Side-chain substitutions in a nanobody against a bacterial response regulator domain

The target was a response regulatory domain-containing protein from unclassified Betaproteobacteria: MRPAPNVAPLAPGAKRSILCIDDDVPLVRILARKLSLDGYDVRTASDPQTIVAELKKLPSPDLILLDVGLPGISGFDLLHKLRKHPTLSSLPVIMLTGHVTPEDVLHGMTSGADGYVSKPFQFDALAAAIKTVLGME

The starting binder was a nanobody, numbered here sequentially along its chain: QVQLVESGGGLVQPGGSLRLSCAASGSGRPLDYMGWYRQAPGEQRESVASMSKYGSTNYADSVKGRFTISRDNAKNTVALQMNSLKPEDTAVYYCHALEAGPGVILRYWGQGTQVTVSS

Backbone model:
């Protein structure tokens, strides 16, 4: 058993699910479309109330894309809460961020994310990161 | 796809030594950071030691002076020399790495190796 992240095998015919948390509605709409074309089930949340509602839904997503710069709530604070959550603590999370360096991650500022993708990003780079974190080819 | 494989764990008496090793495969260049975390039963996983590809190191206060991290960039390996071991060092030790690319940083974990310090 791998320590983390650990993603369960997928039932035949099922799709990996992604929850996109970002307040940039045009970006979220584009991401949802492109990721759906890549074969994912995509849910989105762009405000605090919707974020809470989506995180409570079952089944949990297989991966979360989490923007750092959410209005009223830091994406890192949300990640910290997820890592302390009794049932969500091992969910794979990729942060969408403008300014995080590898040194910042290691210097004790590590939030426990599984990946970081800087904005602006090329979709192909994000798609490859998602496959890597989920253990897909 | 980077994969990390640890070795070198085992049972040792207090005051003894062990050397952990971790090999990374699936990368054509040195990984930007390699290091070790540990997790004891019922506790949170904690950082033990890390080393950048340029040689910069960080150690947890609880292991400074006793543990030494080293790496071989050509082989993409990292090692942890653990001396003066104490029962408190008992844990599963995980190899850890960061791979930085254009606009992307990915974290990788090994499967872990058990270290037990007991009389």
């Amino acid at each position: 058993m791998r320590p983390a992240p650990n993603v369960a095998p997928l039932a035949p015919g099922a799709k990996r699910s992604i929850l996109c948390i970002d307040d940039d509605v045009p970006l979220v709409r584009i991401l949802a479309r492109k990721l759906s074309l890549d074969g994912y089930d995509v849910r989105t949340a762009s405000d605090p109330q919707t974020i809470v509602a989506e995180l409570k839904k079952l089944p949990s997503p297989d991966l979360i894309l989490l923007d750092v710069g959410l209005p009223g709530i830091s994406g890192f604070d949300l990640l910290h809460k997820l890592r302390k959550h009794p049932t969500l603590s091992s969910l794979p999370v990729i942060m969408l961020t403008g300014h995080v360096t590898p040194e910042d991650v290691l210097h004790g500022m590590t939030s426990g994310a599984d990946g970081y993708v800087s904005k602006p990003f090329q979709f192909d780079a994000l798609a490859a990161a998602i496959k890597t974190v989920l253990g897909m080819e | 796809q980077v994969q990390l494989v640890e070795s070198g764990g085992g049972l040792v008496q207090p005051g003894g030594s062990l050397r952990l090793s971790c090999a990374a495969s699936g990368s054509g260049r040195p990984l930007d950071y390699m290091g070790w975390y540990r997790q004891a039963p019922g506790e949170q996983r904690e950082s033990v030691a890390s080393m950048s590809k340029y040689g910069s190191t960080n150690y947890a206060d609880s292991v400074k002076g006793r543990f030494t991290i080293s790496r071989d960039n050509a082989k993409n390996t990292v090692a942890l020399q653990m001396n003066s071991l104490k029962p408190e060092d008992t844990a599963v030790y995980y190899c850890h790495a960061l791979e930085a690319g254009p606009g992307v940083i990915l974290r990788y974990w090994g499967q872990g190796t058990q270290v037990t310090v007991s009389s």

The site centered on a target strand running from Gly115 to Ser118. The binder's CDR3 lay along it and the preceding loop, with Gly103, Ile105 and Arg107 making backbone hydrogen bonds to target Ser118, Tyr116 and Asp114. Helices bearing target Leu106 and Thr132 flanked the strand, and the target's N-terminal tail rested on the binder's framework. Each trial was compared with the baseline, the best design up to that point. All structures and binding effects here were computed, and would need experiments to confirm them.

Trial 1 made the substitution E99L in CDR3, where Glu99 had no steady contact with the target. According to the prediction, E99L made the binder better at holding the target, and it entered the baseline. Leu99 made no steady contact either. Binder Tyr94 and Trp109 picked up target Pro5, while some packing on target Pro3 and Pro102 was lost. The contacts did not explain the gain, though removing a charge may have influenced the loop's shape.

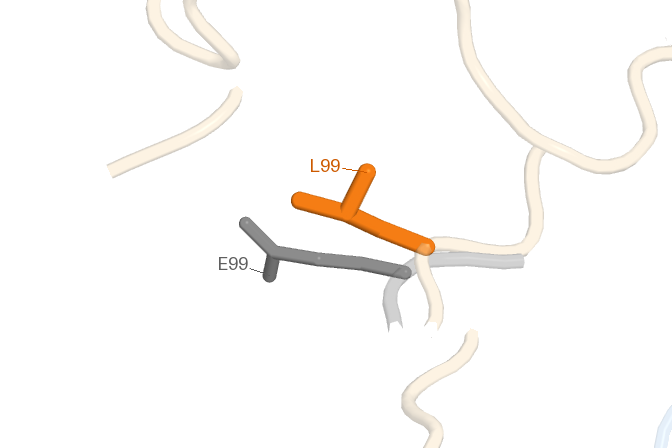
E99L, with no target residue near enough to draw; close-ups show the old side chain in gray, the new one in orange and target residues in blue. These views use one predicted model apiece and draw its polar contacts as dashes; some don't hold up in repeat predictions, and the text doesn't count them.

Trial 2 tested G103D. Binder Gly103 had hydrogen-bonded to target Ser118 through its backbone. The predicted outcome for engagement of the target was essentially no change, and the baseline stayed. Asp103 kept the backbone-to-backbone bond but lost the other link to Ser118, suggesting that main-chain pairing was what mattered here.

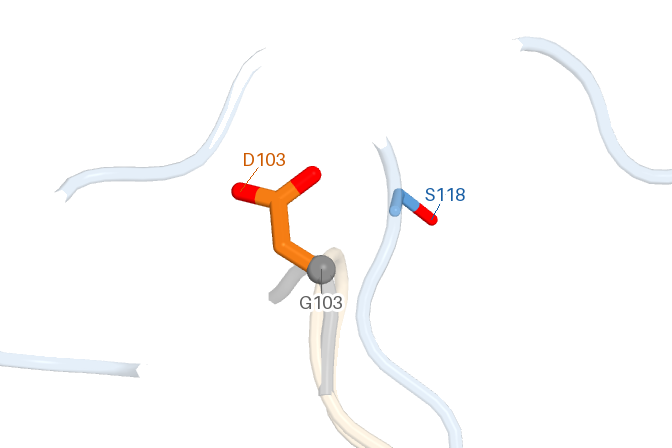
G103D beside target Ser118.

Trial 3 tried R107Y in CDR3. Arg107 had hydrogen-bonded to the backbone of target Met109 and Ala113, besides pairing with and packing on Asp114. R107Y was worth a look because it was predicted to impair binding, and it was dropped. Tyr107 kept the backbone pairing, bonded to the backbone of target Val105 and packed on Gly108, Met109 and Tyr116, while the pose shifted. A rigid ring was probably a poor replacement for a flexible, charged side chain that could donate hydrogen bonds to this loop.

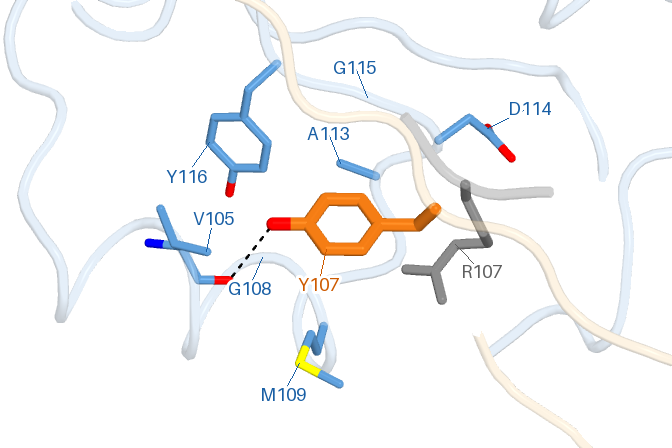
R107Y among target Val105, Gly108, Met109, Ala113, Asp114 and Tyr116.

Trial 4 introduced Y108N, replacing a CDR3 tyrosine that had packed on target Thr132. In this model, Y108N appeared to leave the binder worse at binding the target, so Tyr108 was retained. Asn108 found no steady contact, and some framework packing on the target's tail also disappeared. The short polar side chain likely could not cover the helix surface as the ring had.

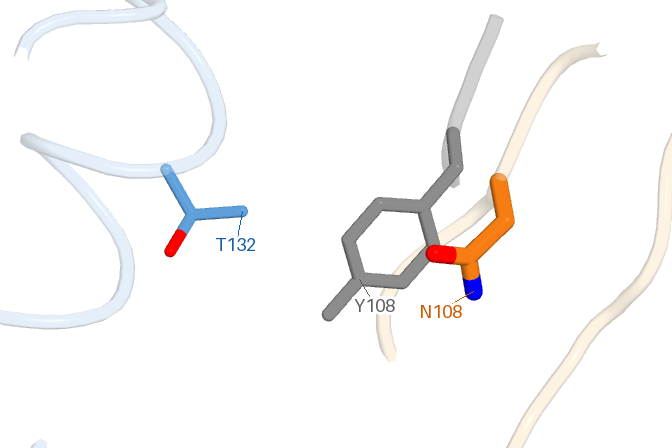
Y108N beside target Thr132.

Trial 5 made I105V. Binder Ile105 had packed on target Val105 and Tyr116 and paired with the latter's backbone. According to the prediction, I105V made the binder no better or worse at holding the target, and it was not adopted. Valine kept the pairing and the contact with target Val105, and packed on Met109 in place of Tyr116. Like isoleucine, it branches at the beta carbon and favors an extended backbone, which may explain the tolerance.

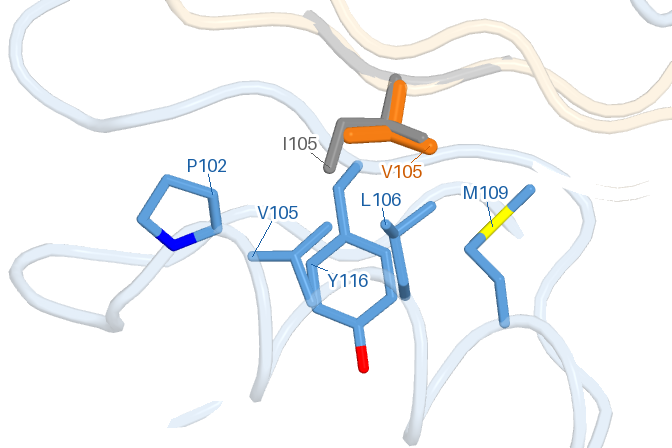
I105V among target Pro102, Val105, Leu106, Met109 and Tyr116.

Trial 6 tested A100M at a CDR3 position without steady target contact. The computed outcome was about the same engagement, so Ala100 remained. Met100 reached target Pro102 and the pose shifted. Binder Tyr37 gained a hydrogen bond to the backbone of target Leu106, but packing on target Pro5 and Met109 was lost. The gains and losses may have canceled.

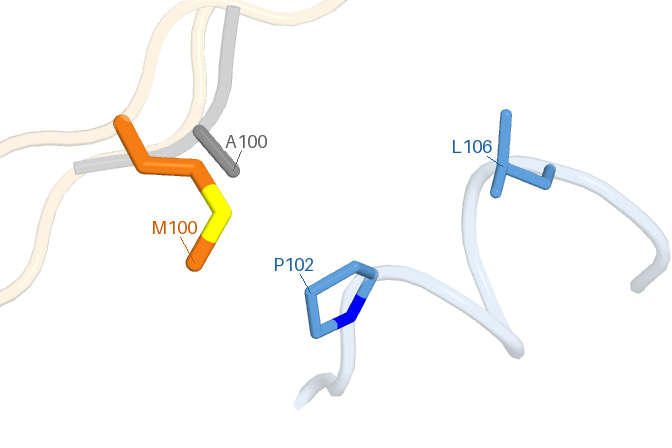
A100M near target Pro102 and Leu106.

Trial 7 tried I105L, again replacing the isoleucine that lay against target Val105 and Tyr116. This substitution was predicted to impair binding and was set aside. Leu105 kept the same partners and backbone pairing, yet the pose shifted and binder Tyr94 left target Pro5. Since valine had been tolerated, moving the branch away from the beta carbon was a plausible cause.

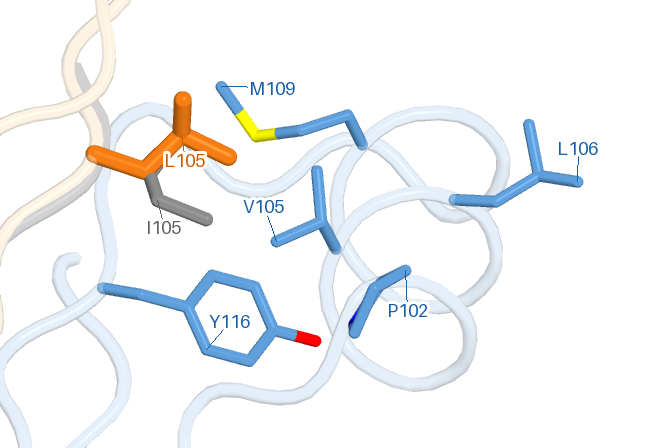
I105L among target Pro102, Val105, Leu106, Met109 and Tyr116.

Trial 8 put an aromatic ring in that isoleucine's place with I105F. In this model, the substitution appeared to leave the binder worse at binding, and Ile105 stayed. Phe105 preserved the old contacts and added target Leu106. Extra contact was therefore not enough, and the three variants together suggested a preference for a compact, beta-branched side chain.

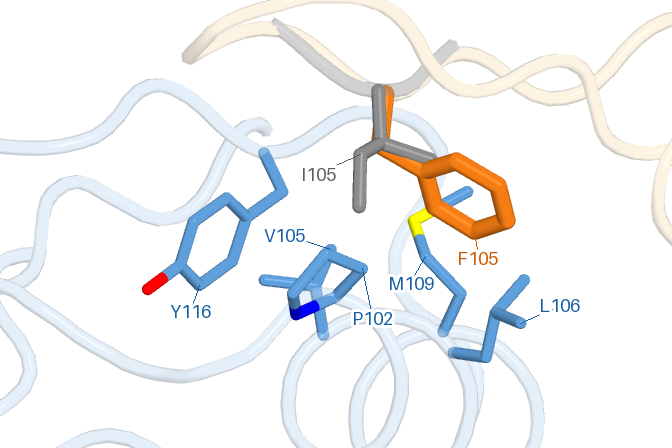
I105F among target Pro102, Val105, Leu106, Met109 and Tyr116.

Trial 9 made L98Y in CDR3, where Leu98 had packed on target Met109. According to the prediction, L98Y made the binder better at holding the target, and it joined E99L in the baseline. Tyr98 kept that packing and hydrogen-bonded to the backbone of target Ala113. Binder Arg107 moved its own bond from Ala113 to Gly112 and formed a salt bridge with target Asp114, although it also came near the like-charged target Arg83. The tyrosine probably helped both by adding a hydroxyl and by redirecting the arginine.

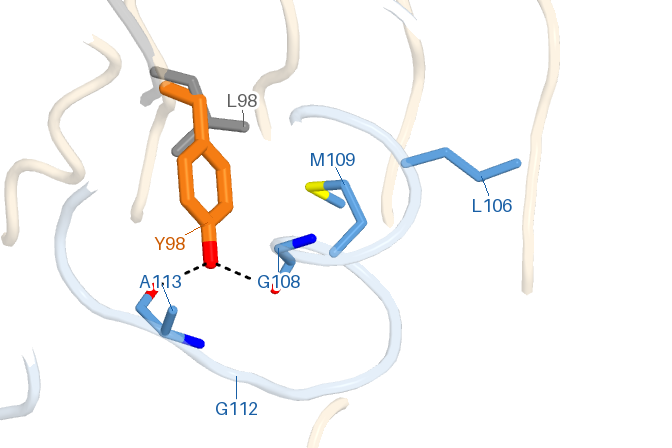
L98Y among target Leu106, Gly108, Met109, Gly112 and Ala113.

Trial 10 combined Y33F and R107H. Tyr33, in CDR1, had packed on target Met109, while Arg107 had engaged target Gly112 and Asp114. The predicted outcome for engagement was a large loss, and both were discarded. The binder could not be placed reliably, so there were no new contacts to interpret. Losing the arginine's bonds was a plausible cause, but this trial could not separate the two substitutions.

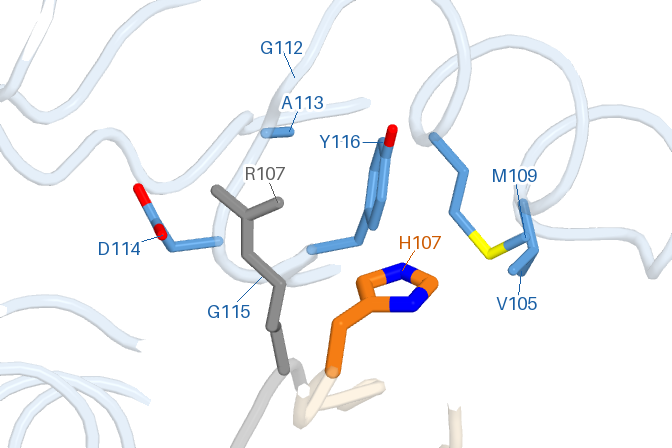
R107H with target Val105, Met109 and Gly112 through Tyr116.

Trial 11 tested R107N alone, removing the salt bridge partner of target Asp114 and the hydrogen-bond donor to Gly112. R107N was instructive because it was predicted to impair binding severely, and the baseline was kept. No trustworthy pose emerged. Asparagine can donate hydrogen bonds, but it probably lacked the reach and charge needed here.

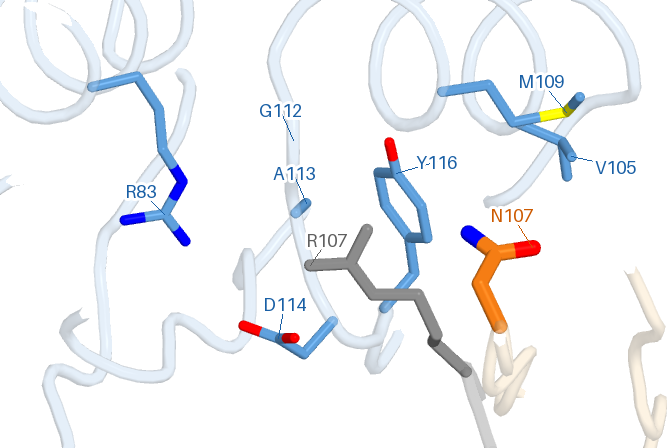
R107N with target Arg83, Val105, Met109, Gly112, Ala113, Asp114 and Tyr116.

Trial 12 paired Y33V with N58W. Tyr33 had rested on target Met109, and Asn58, in CDR2, had no steady contact. In this model, the pair appeared to leave the binder far better at binding, and both entered the baseline. Val33 packed on target Leu106 and Trp58 on target His107. Binder Asp32 reached target Pro102, and Tyr98 moved from Met109 onto target Val105 and Tyr116, while binder Gln44 lost a hydrogen bond to target Ser89. The smaller valine may have let the helix settle closer while the indole extended the interface, but neither substitution was tested alone.

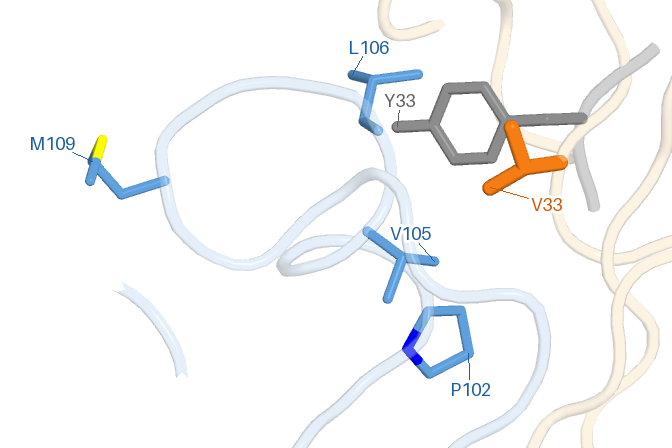
Y33V among target Pro102, Val105, Leu106 and Met109.

Trial 13 tried Y98W. Binder Tyr98 had packed on target Val105 and Tyr116 and bonded to the backbone of Ala113. According to the prediction, Y98W made the binder far worse at holding the target, and it was rejected. Trp98 kept that packing and spread onto target Ala113 and Asp114, but the hydrogen bond was gone, and binder Arg107 switched from Gly112 back to Ala113. The bulkier ring, with no hydroxyl, likely upset the polar network at this loop.

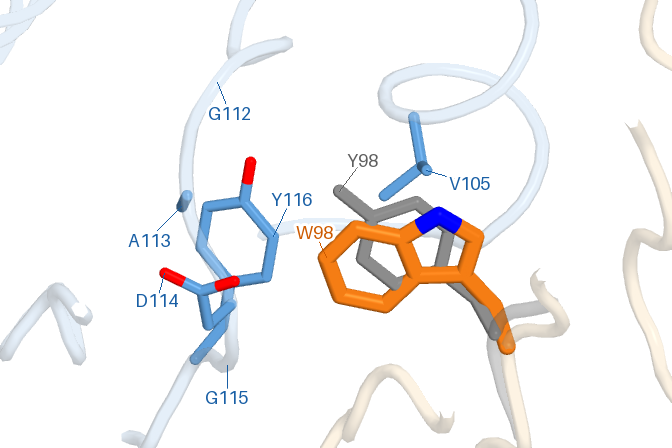
Y98W among target Val105 and Gly112 through Tyr116.

Trial 14 made Y98L, returning the original leucine to the spot where tyrosine had touched target Val105, Tyr116 and Ala113. The computed outcome for engagement was a loss, so Tyr98 stayed. Leu98 packed only on target Val105. Binder Arg107 again lost its bond to Gly112, and Trp58 slid from target His107 to Leu106. Both replacements thus suggested that tyrosine's hydroxyl and size helped organize its neighbors.

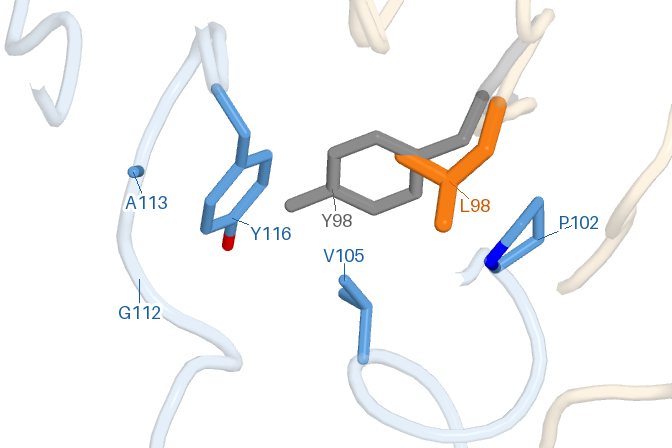
Y98L among target Pro102, Val105, Gly112, Ala113 and Tyr116.

Trial 15 tested S56G in CDR2, where Ser56 had only grazed target Glu103 and Leu106. S56G was worth a look because it was not predicted to move binding appreciably, and the baseline was unchanged. Gly56 still brushed target Leu106. The serine side chain apparently contributed little at this edge.

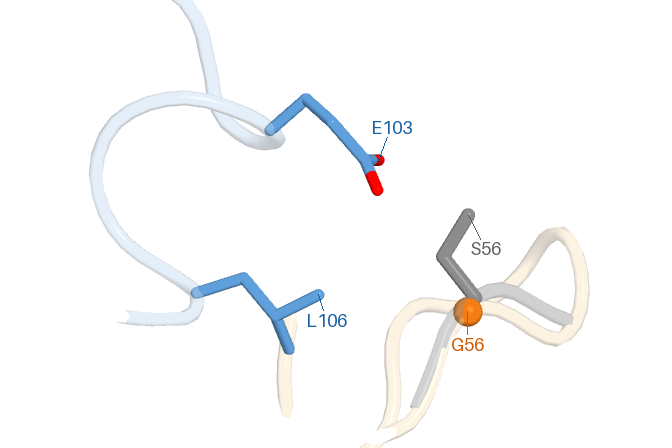
S56G near target Glu103 and Leu106.

Trial 16 made R107H on its own. Arg107 had still held the backbone of target Gly112 and the salt bridge to Asp114, close to Arg83. In this model, R107H appeared to leave the binder far worse at binding, and it was not kept. The placement was too uncertain to yield contacts. Histidine is shorter and mostly neutral, which fit the inference from tyrosine and asparagine that arginine's length and charge mattered. It also suggested that R107H could have accounted for the loss in trial 10.

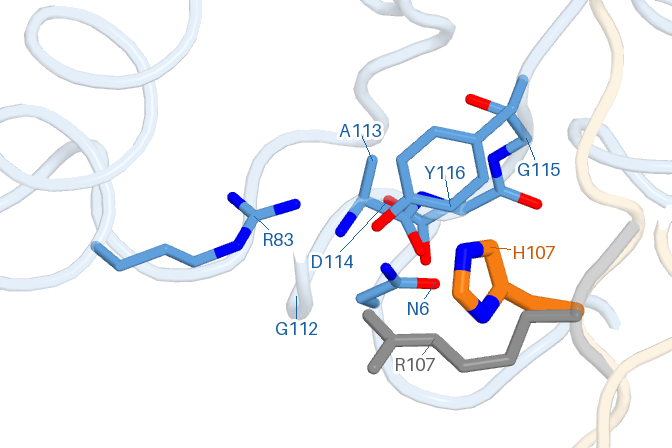
R107H, laid onto the earlier design's pose, with target Asn6, Arg83 and Gly112 through Tyr116.

The best design came from trial 12 and carried Y33V, N58W, L98Y and E99L. It had a confidently modelled interface and was predicted to bind far better than the start.

Its sequence was: QVQLVESGGGLVQPGGSLRLSCAASGSGRPLDVMGWYRQAPGEQRESVASMSKYGSTWYADSVKGRFTISRDNAKNTVALQMNSLKPEDTAVYYCHAYLAGPGVILRYWGQGTQVTVSS

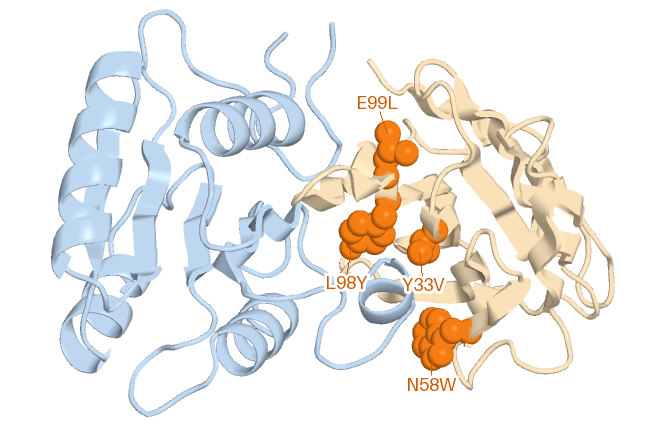
The whole final complex, with the target in pale blue, the binder in pale orange and side chains that differ from the start as orange spheres.

For this target, the predictions favored a CDR3 paired through its backbone with target Asp114, Tyr116 and Ser118. Along it, they favored arginine at binder position 107 for target Gly112 and Asp114, tyrosine at 98 to pack on target Tyr116 and bond to Ala113, isoleucine or valine at 105, and tyrosine at 108 over target Thr132. Binder Leu106 also packed on that helix, though it was never varied. Valine at 33 and tryptophan at 58 were favored as a pair against target Leu106 and His107, and leucine was preferred to glutamate at 99 without steady contact. Binder positions 56, 100 and 103 tolerated the substitutions tried. The predictions argued against tyrosine, asparagine or histidine at 107, tryptophan or leucine at 98, leucine or phenylalanine at 105, and asparagine at 108. At the core of this site, they favored the right shape and hydrogen bonds over added bulk.